# Reading a nanobody interface on UPF0235 protein ENI37_04780

The surface covered here is mostly a set of neighbouring strands, with a loop at the edge. It mixes greasy patches, where a binder can bury side chains, with charged and polar residues that want a partner. The target is UPF0235 protein ENI37_04780, from Chloroflexota, and the binder is a nanobody, which reaches it mainly through its three variable loops, CDR1 to CDR3. All the structures here, and every verdict on binding, come from a prediction model, not from a laboratory test.

Target sequence: MKGLRVTEAEDGCTFGVHVVPRSRRDTVVGLYGEALKVRLAAPPVEGKANRALRVFLAGRLGVTVGAVEIISGHASRHKIVHVTGVQTAQVHALLSDEHR

Starting nanobody: QVQLVESGGGLVQAGDSLRLSCAASGRTSGIIKMGWFRQAPGKERERVASINLYFGETDYADSVKGRFTISRDNAKRTLYLQMNTLKPEDTAVYYCAARDYLKRQYWGQGTQVTVSS

The predicted pose of the binder on its target:
């Protein structure tokens, strides 16, 4: 069984995110394959869900919203995200937050 | 930088199969999507197939659906295109392409596929 696929670059990390919109709250649920599964309260309208995802990840990773970029999948539940200023351990720790 | 080297092209007859390979080297860890494009004489380069490296999602041009299959071997950093039931209209130079997280596009040199009647 594979865990979260995180690709480290010089400026940060890239990973996949599977988004479930119109949930009760924003939270990490676990894995979807090798991607992070995230529930968002925001409706499935591209601009709103994408903004909610960026804000959510920025808060959990301790970076600015500007550091979180959706580089693929803007209109899809399957997004590829790059976060500047984080290391792979910080991204993997997002899975630990689901036990809080 | 990423280098892409295609191989497997050649001259075949209609109905034959070919398998193209694309070896990727250099800083490949940042690549998020790979694909195959082709260009026939006098025509614009067109997308043939692509694969998303995080979710494994594939996409194909209508003209090749059901005949071509894109796949990747992560351990060998190699992209494949299995081309079955080849037609003369598949004749083209086939290019491997990759896109990284900075949205930069990389191209191979191309490999010629010629399908005769």
């Amino acid at each position: 069984m594979k865990g979260l696929r995180v690709t480290e670059a010089e400026d940060g990390c890239t990973f996949g995110v599977h988004v479930v919109p119109r949930s009760r709250r924003d939270t990490v649920v676990g894995l979807y394959g090798e991607a992070l599964k995230v529930r968002l309260a925001a409706p499935p309208v591209e601009g709103k869900a994408n903004r909610a995802l960026r804000v959510f990840l920025a808060g959990r990773l301790g970076v600015t919203v500007g550091a979180v970029e959706i580089i693929s999948g803007h209109a899809s539940r399957h997004k590829i995200v790059h976060v500047t200023g984080v290391q792979t351990a910080q991204v993997h720790a997002l899975l630990s937050d689901e036990h809080r | 930088q990423v280098q892409l080297v295609e191989s497997g092209g050649g001259l075949v007859q209609a109905g034959d199969s070919l398998r193209l390979s694309c070896a990727a080297s250099g800083r490949t860890s940042g690549i998020i999507k790979m694909g195959w494009f082709r260009q026939a004489p006098g025509k614009e380069r067109e997308r043939v197939a692509s694969i998303n490296l995080y979710f494994g999602e594939t996409d194909y041009a209508d003209s090749v659906k059901g005949r071509f299959t894109i796949s990747r071997d992560n351990a060998k950093r190699t992209l494949y295109l299995q081309m079955n039931t080849l037609k003369p209209e598949d004749t083209a130079v086939y290019y491997c392409a990759a896109r990284d997280y900075l949205k930069r596009q990389y191209w191979g040199q191309g490999t010629q596929v010629t399908v005769s009647s």

Numbers count straight along each chain, not by an antibody scheme. In the starting model, the binder's Ile32 (CDR1) sits against the target's Ile71 and Ile80. In CDR2, Tyr54 covers Arg5, Thr14, Phe15 and Ile80 and hydrogen-bonds to Thr7, Phe55 fills a neighbouring patch around Gly16, Val17 and Ala35, and Glu57 reaches His78. In CDR3, Tyr101 rests on Ala9 and His82 and hydrogen-bonds to Asp11, while Lys103 forms a salt bridge with Glu69. One awkward spot is the framework's Arg72, which lies near the target's Arg5, like charge facing like.

Each step below tests a swap against the current lead, which at first is the starting design.

## R27F

Problem: Arg27 sits in CDR1. Give a verdict on R27F: tighter, looser, or same binding?

Solution: Same, by the model's estimate, so the current lead stays. Arg27 only grazes the target's Glu10, and Phe27 makes no steady contact at all. Giving up such a faint charged contact probably costs little.

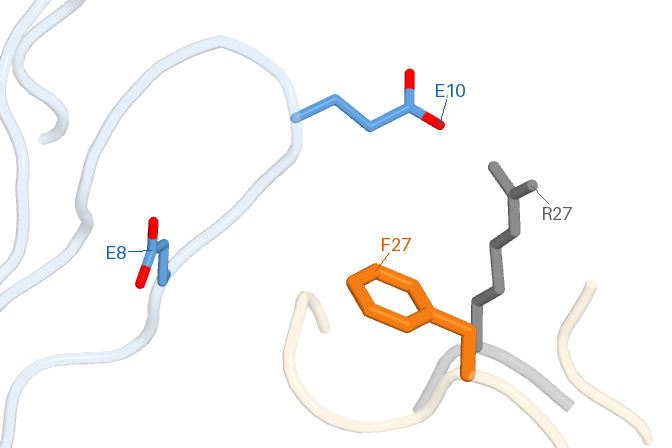
Close-up of R27F near the target's Glu8 and Glu10, with the old side chain in gray, the new one in orange and the target's residues in blue. The close-ups each come from a single predicted structure, whose polar contacts are dashed; the text goes by what most predictions agree on, which may be fewer bonds.

## I32N

Problem: Ile32 is also in CDR1. Would swapping the current lead for the I32N variant improve our hit against the target?

Solution: No, it's a large predicted setback, and the lead is unchanged. Ile32 packs against both Ile71 and Ile80; Asn32 keeps only Ile80. Elsewhere, the binder's Ser29 gains a hydrogen bond to the backbone of Glu8 and Tyr101 now packs on Asp11, but neither makes up the loss. A polar side chain is likely a poor match for two isoleucines.

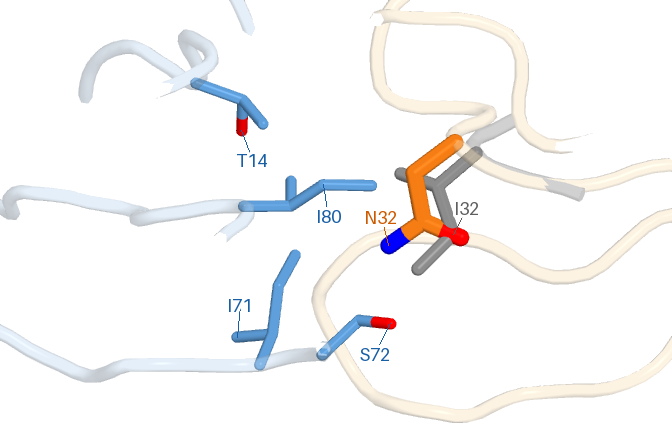
Close-up of I32N with the target's Thr14, Ile71, Ser72 and Ile80.

## N52Y

Problem: Asn52 belongs to CDR2. True or false: N52Y would boost the binder's affinity for the target.

Solution: False; predicted affinity goes down, and by a lot. The lead holds. Asn52 has only light contact with Ser72 and Ile80, while the model cannot place Tyr52 with confidence. The much larger ring may simply lack room, though the contacts alone don't settle it.

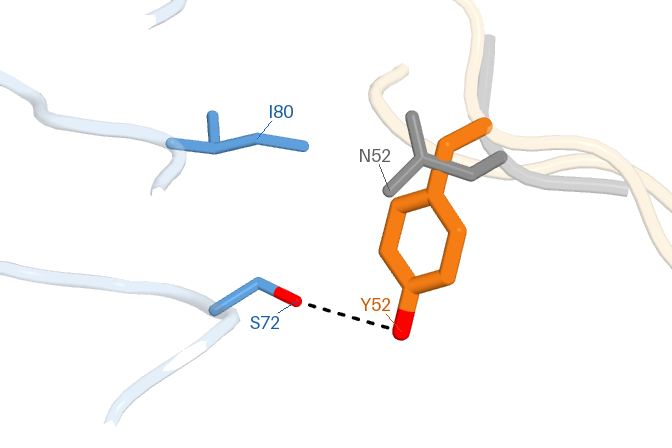
Close-up of N52Y with the target's Ser72 and Ile80.

## Y101W

Problem: Tyr101 is in CDR3. Does the Y101W variant enhance binding of the binder to the target?

Solution: No, it sharply reduces predicted binding, so Tyr101 stays in the lead. Trp101 still packs on Ala9 and His82 and adds Asp11 to its neighbours, but the tyrosine's hydrogen bond to Asp11 is gone. That lost polar contact may be part of the cost; keeping an aromatic ring here is not enough.

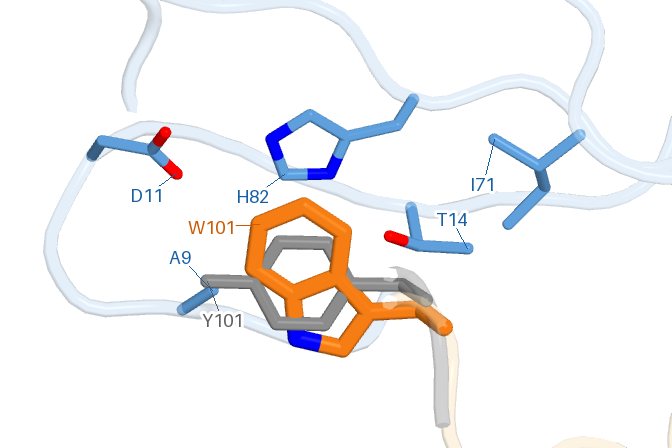
Close-up of Y101W with the target's Ala9, Asp11, Thr14, Ile71 and His82.

## E57N

Problem: Glu57 sits in CDR2. I'd welcome your opinion on whether E57N pushes the affinity of the binder up or down.

Solution: Down, the model predicts, and clearly so. The lead keeps Glu57, which both hydrogen-bonds to and packs against the target's His78. Asn57 is shorter and uncharged, and it holds no steady contact. Losing the only link this position has to the target is the likely reason.

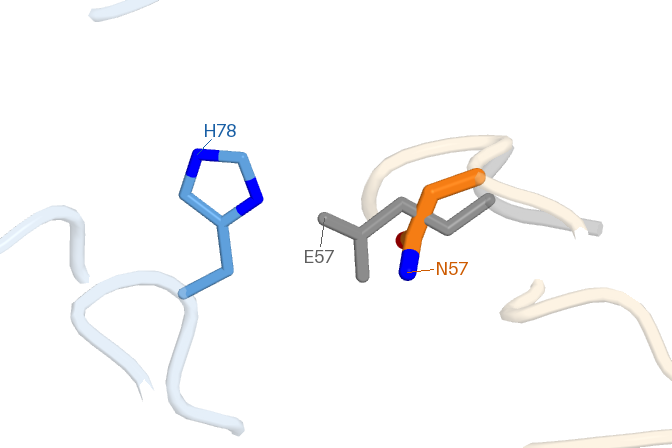
Close-up of E57N with the target's His78.

## S29Y

Problem: Ser29 is a small CDR1 residue. Give a verdict on S29Y: tighter, looser, or same binding?

Solution: Looser, according to the prediction, and the lead carries on as it was. Ser29 lightly brushes Thr7 and Glu8, whereas Tyr29 packs on Glu8 and Ala9. On paper that is more contact, so the contacts don't explain the drop. It is a useful warning that added contact need not mean better predicted binding.

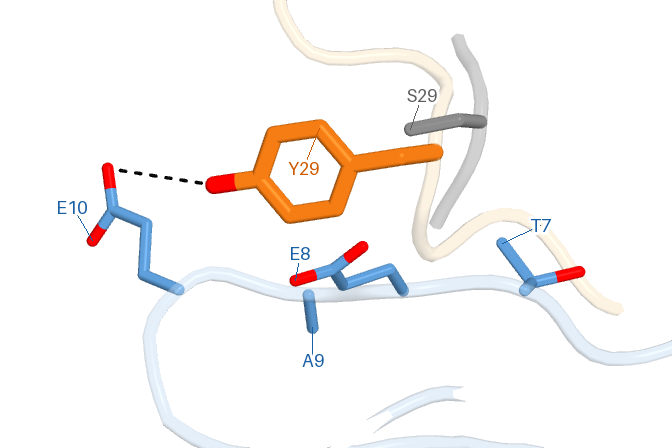
Close-up of S29Y with the target's Thr7, Glu8, Ala9 and Glu10.

## K33H

Problem: Lys33 lies in CDR1, next to Ile32. Would swapping the current lead for the K33H variant improve our hit against the target?

Solution: Yes, a predicted improvement, and K33H becomes part of the current lead. Lys33 has no steady contact with the target; His33 forms a hydrogen bond with Ser72. Turning an idle side chain into a polar partner for a serine probably accounts for the gain.

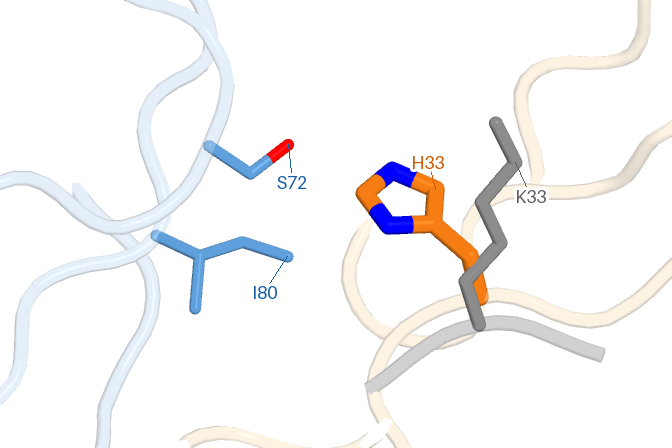
Close-up of K33H with the target's Ser72 and Ile80.

## E57D

Problem: Back to Glu57 in CDR2, this time with a shorter acid. True or false: E57D would boost the binder's affinity for the target.

Solution: True, predicted affinity goes up, and the lead now carries both K33H and E57D. Asp57 keeps the hydrogen bond to His78 but loses the packing that Glu57 had. Together with the failed asparagine, this suggests that an acid matters here, and that the shorter one suits the spot better.

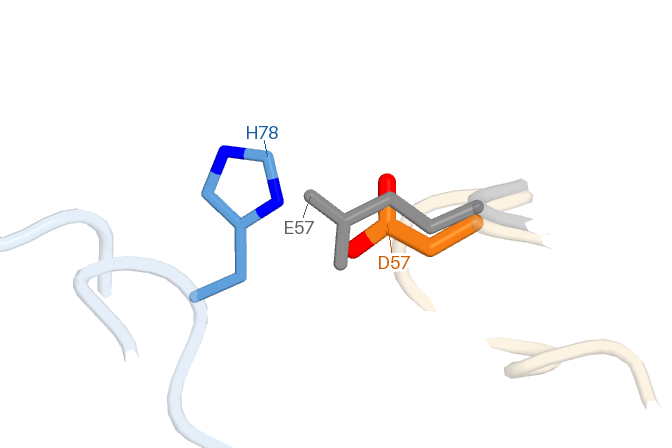
Close-up of E57D with the target's His78.

## I32G + D57L

Problem: Two swaps arrive together, one in CDR1 and one in CDR2. Does the I32G + D57L variant enhance binding of the binder to the target?

Solution: No, it reduces predicted binding heavily, and the lead is kept. Ile32 loses its place on Ile71 and Ile80, and Asp57 its hydrogen bond to His78; the model is unsure where either replacement sits. Glycine offers no side chain to bury, and leucine cannot replace an acid's polar contact. How the damage divides between them is unknown.

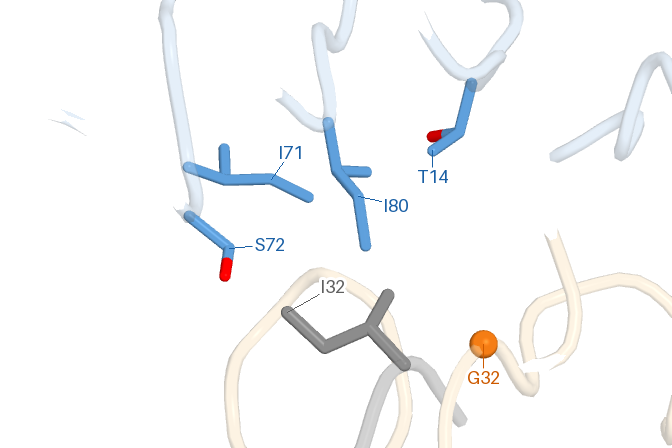
Close-up of I32G with the target's Thr14, Ile71, Ser72 and Ile80.

## N52M + Y101H

Problem: Here a CDR2 swap is paired with one in CDR3. I'd welcome your opinion on whether N52M + Y101H pushes the affinity of the binder up or down.

Solution: Down, and far down, in the model's view. The lead stands. Met52 gains packing on Ser72, Lys79 and Ile80, and His101 still rests on Ala9 and His82, as Tyr101 does in this lead. However, the backbone hydrogen bond from the binder's Leu53 to Arg5 disappears. That may contribute, but the pair cannot show which swap is to blame.

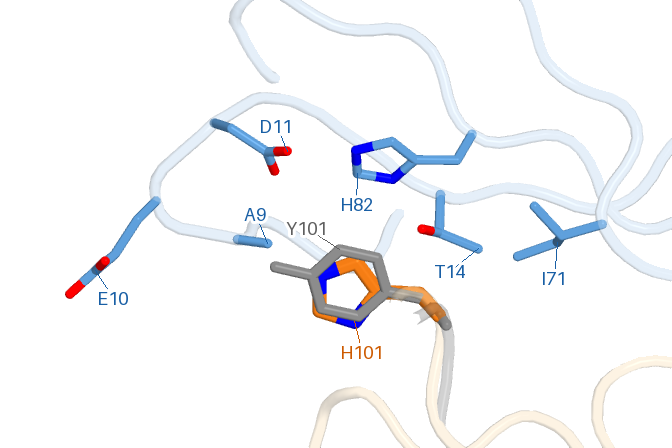
Close-up of Y101H, from the paired variant, with the target's Ala9, Glu10, Asp11, Thr14, Ile71 and His82.

## R99K

Problem: Arg99 opens the CDR3 stretch. Give a verdict on R99K: tighter, looser, or same binding?

Solution: Same, as far as the model can tell, so Arg99 remains in the lead. Neither arginine nor lysine touches the target steadily, and both are positively charged. His33 picks up some packing on Ser72, with no visible benefit to the ranking.

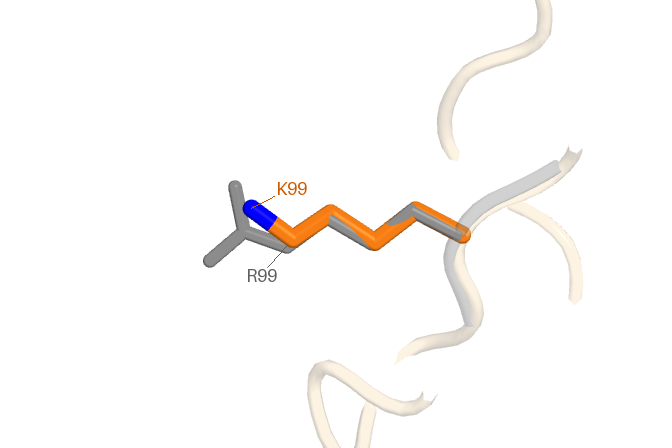
Close-up of R99K, with no target residue close enough to be drawn.

## I31L + L102R

Problem: One swap falls in CDR1, the other in CDR3. Would swapping the current lead for the I31L + L102R variant improve our hit against the target?

Solution: Yes, a predicted improvement, and both swaps join the lead. Residue 31 makes no steady contact as either isoleucine or leucine. Leu102 is idle too, but Arg102 forms a salt bridge with Asp11. Opposite charges meeting is the likelier source of the gain, although the two swaps are never tested apart.

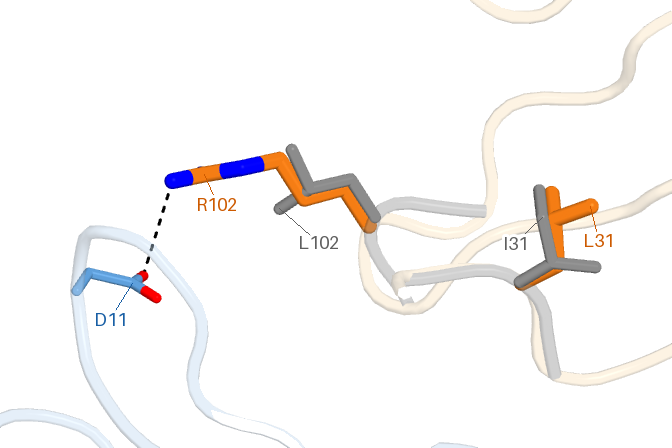
Close-up of I31L and L102R with the target's Asp11.

## Y101G

Problem: With Arg102 now beside it, Tyr101 is swapped for the smallest residue. True or false: Y101G would boost the binder's affinity for the target.

Solution: False; predicted affinity goes down, and the lead keeps its tyrosine. Gly101 gives up Ala9 and His82 for a faint touch on Ile71. Its neighbours respond: Arg99 hydrogen-bonds to the backbone of Ile71, and Arg102 packs on His82 and forms a salt bridge with Glu69. Even so, these gains don't seem to replace the missing ring.

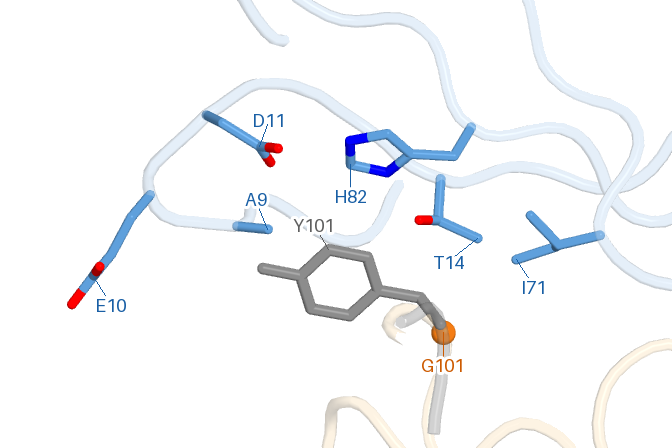
Close-up of Y101G with the target's Ala9, Glu10, Asp11, Thr14, Ile71 and His82.

## Y54L

Problem: Tyr54 sits in the middle of CDR2's contacts. Does the Y54L variant enhance binding of the binder to the target?

Solution: No, predicted binding falls steeply, and the lead is untouched. Tyr54 packs on Arg5, Thr14, Phe15 and Ile80 and hydrogen-bonds to Thr7. Leu54 keeps only Arg5 and Ile80. Leucine is greasy, but it has neither the ring nor the hydroxyl, which likely explains the loss.

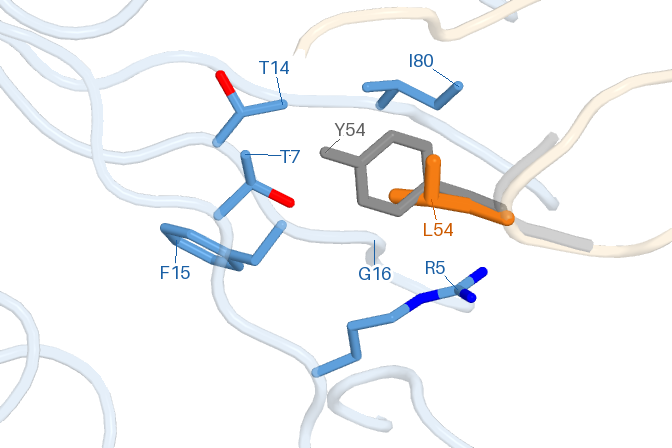
Close-up of Y54L with the target's Arg5, Thr7, Thr14, Phe15, Gly16 and Ile80.

## S29E

Problem: Ser29 in CDR1 returns, now with a charged replacement. I'd welcome your opinion on whether S29E pushes the affinity of the binder up or down.

Solution: Neither direction, it seems, from the prediction, so Ser29 stays in the lead. Serine and glutamate alike do no more than brush Thr7. With so little contact before or after, a flat result is unsurprising.

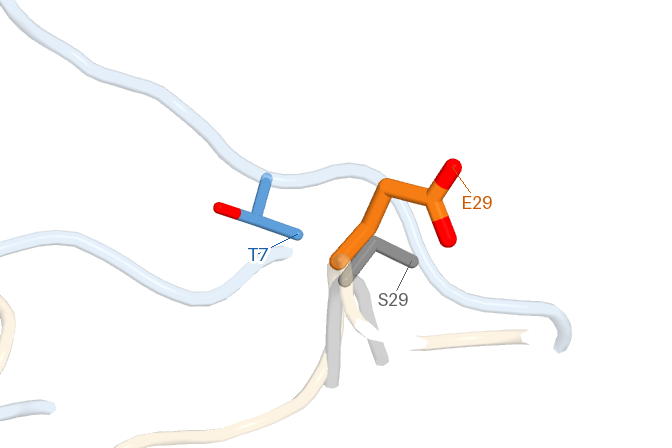
Close-up of S29E with the target's Thr7.

## Y101V

Problem: Tyr101 in CDR3 is now traded for a small greasy residue. Give a verdict on Y101V: tighter, looser, or same binding?

Solution: Looser, the model predicts, and the lead does not change. Val101 leaves Ala9 and His82 and packs on Thr14 and Ile71 instead, while the binder's Tyr54 loses its own packing on Thr14. Greasiness without the aromatic ring looks like a poor substitute.

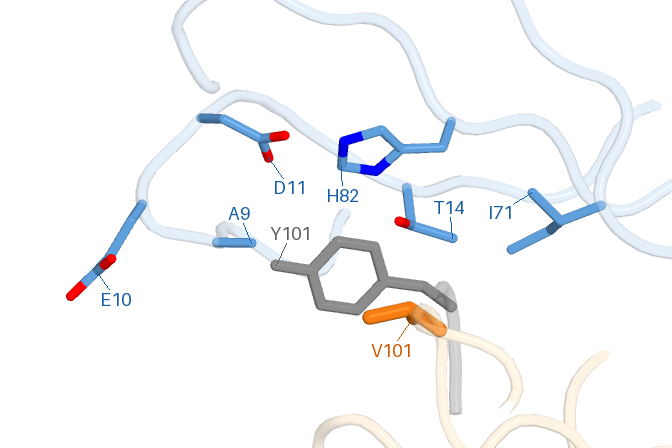
Close-up of Y101V with the target's Ala9, Glu10, Asp11, Thr14, Ile71 and His82.

## Y101H

Problem: Histidine at 101 was seen earlier only alongside N52M. Would swapping the current lead for the Y101H variant alone improve our hit against the target?

Solution: No, a plain predicted setback, and the lead stays put. His101 rests on Ala9 and His82 just as Tyr101 does, so the contacts don't explain the drop. The earlier pair fell further, which hints that N52M does harm too, though the two tests start from different leads.

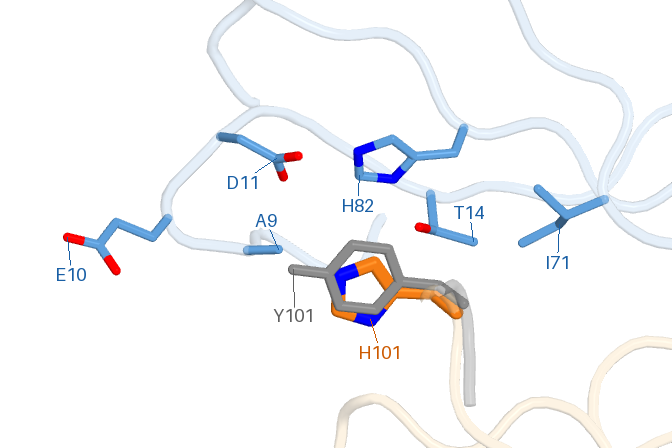
Close-up of Y101H with the target's Ala9, Glu10, Asp11, Thr14, Ile71 and His82.

## The final design

The last lead is the overall best, predicted to bind far better than the starting nanobody. It carries K33H, E57D, I31L and L102R.

Final nanobody: QVQLVESGGGLVQAGDSLRLSCAASGRTSGLIHMGWFRQAPGKERERVASINLYFGDTDYADSVKGRFTISRDNAKRTLYLQMNTLKPEDTAVYYCAARDYRKRQYWGQGTQVTVSS

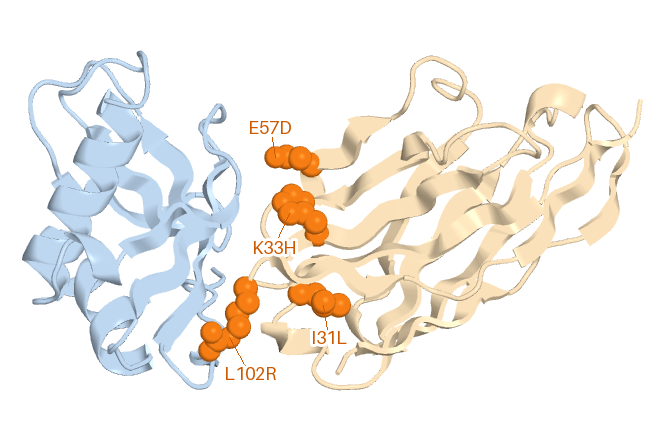
The whole final complex, with the target in pale blue, the binder in pale orange and the side chains that differ from the start as orange spheres.

## What this target wants from a binder

The predictions favor a greasy core with well-placed polar partners around it. Position 32 wants a greasy side chain against Ile71 and Ile80; asparagine fails badly there, and glycine fails in a pair. Position 54 wants tyrosine, which both packs and hydrogen-bonds. Position 101 also favors tyrosine: tryptophan, histidine, glycine and valine all rank lower, not always for a reason the contacts reveal.

Around that core, position 57 wants an acid facing His78, preferably aspartate, and position 33 gains from a histidine that can reach Ser72. Arginine at 102 is a promising partner for Asp11, with the caution that it came with I31L. Phe55 and Lys103 keep their contacts throughout the design's progress, but no swap tests them, and the same goes for Arg72 near Arg5.

What to avoid is bulk at position 52, where tyrosine does badly and methionine is suspect, and tyrosine at 29. Positions 27 and 99, and 29 when given glutamate, show little effect, so they offer freedom rather than leverage. The broader lesson is to judge a swap by which contacts it keeps as well as by how many it adds.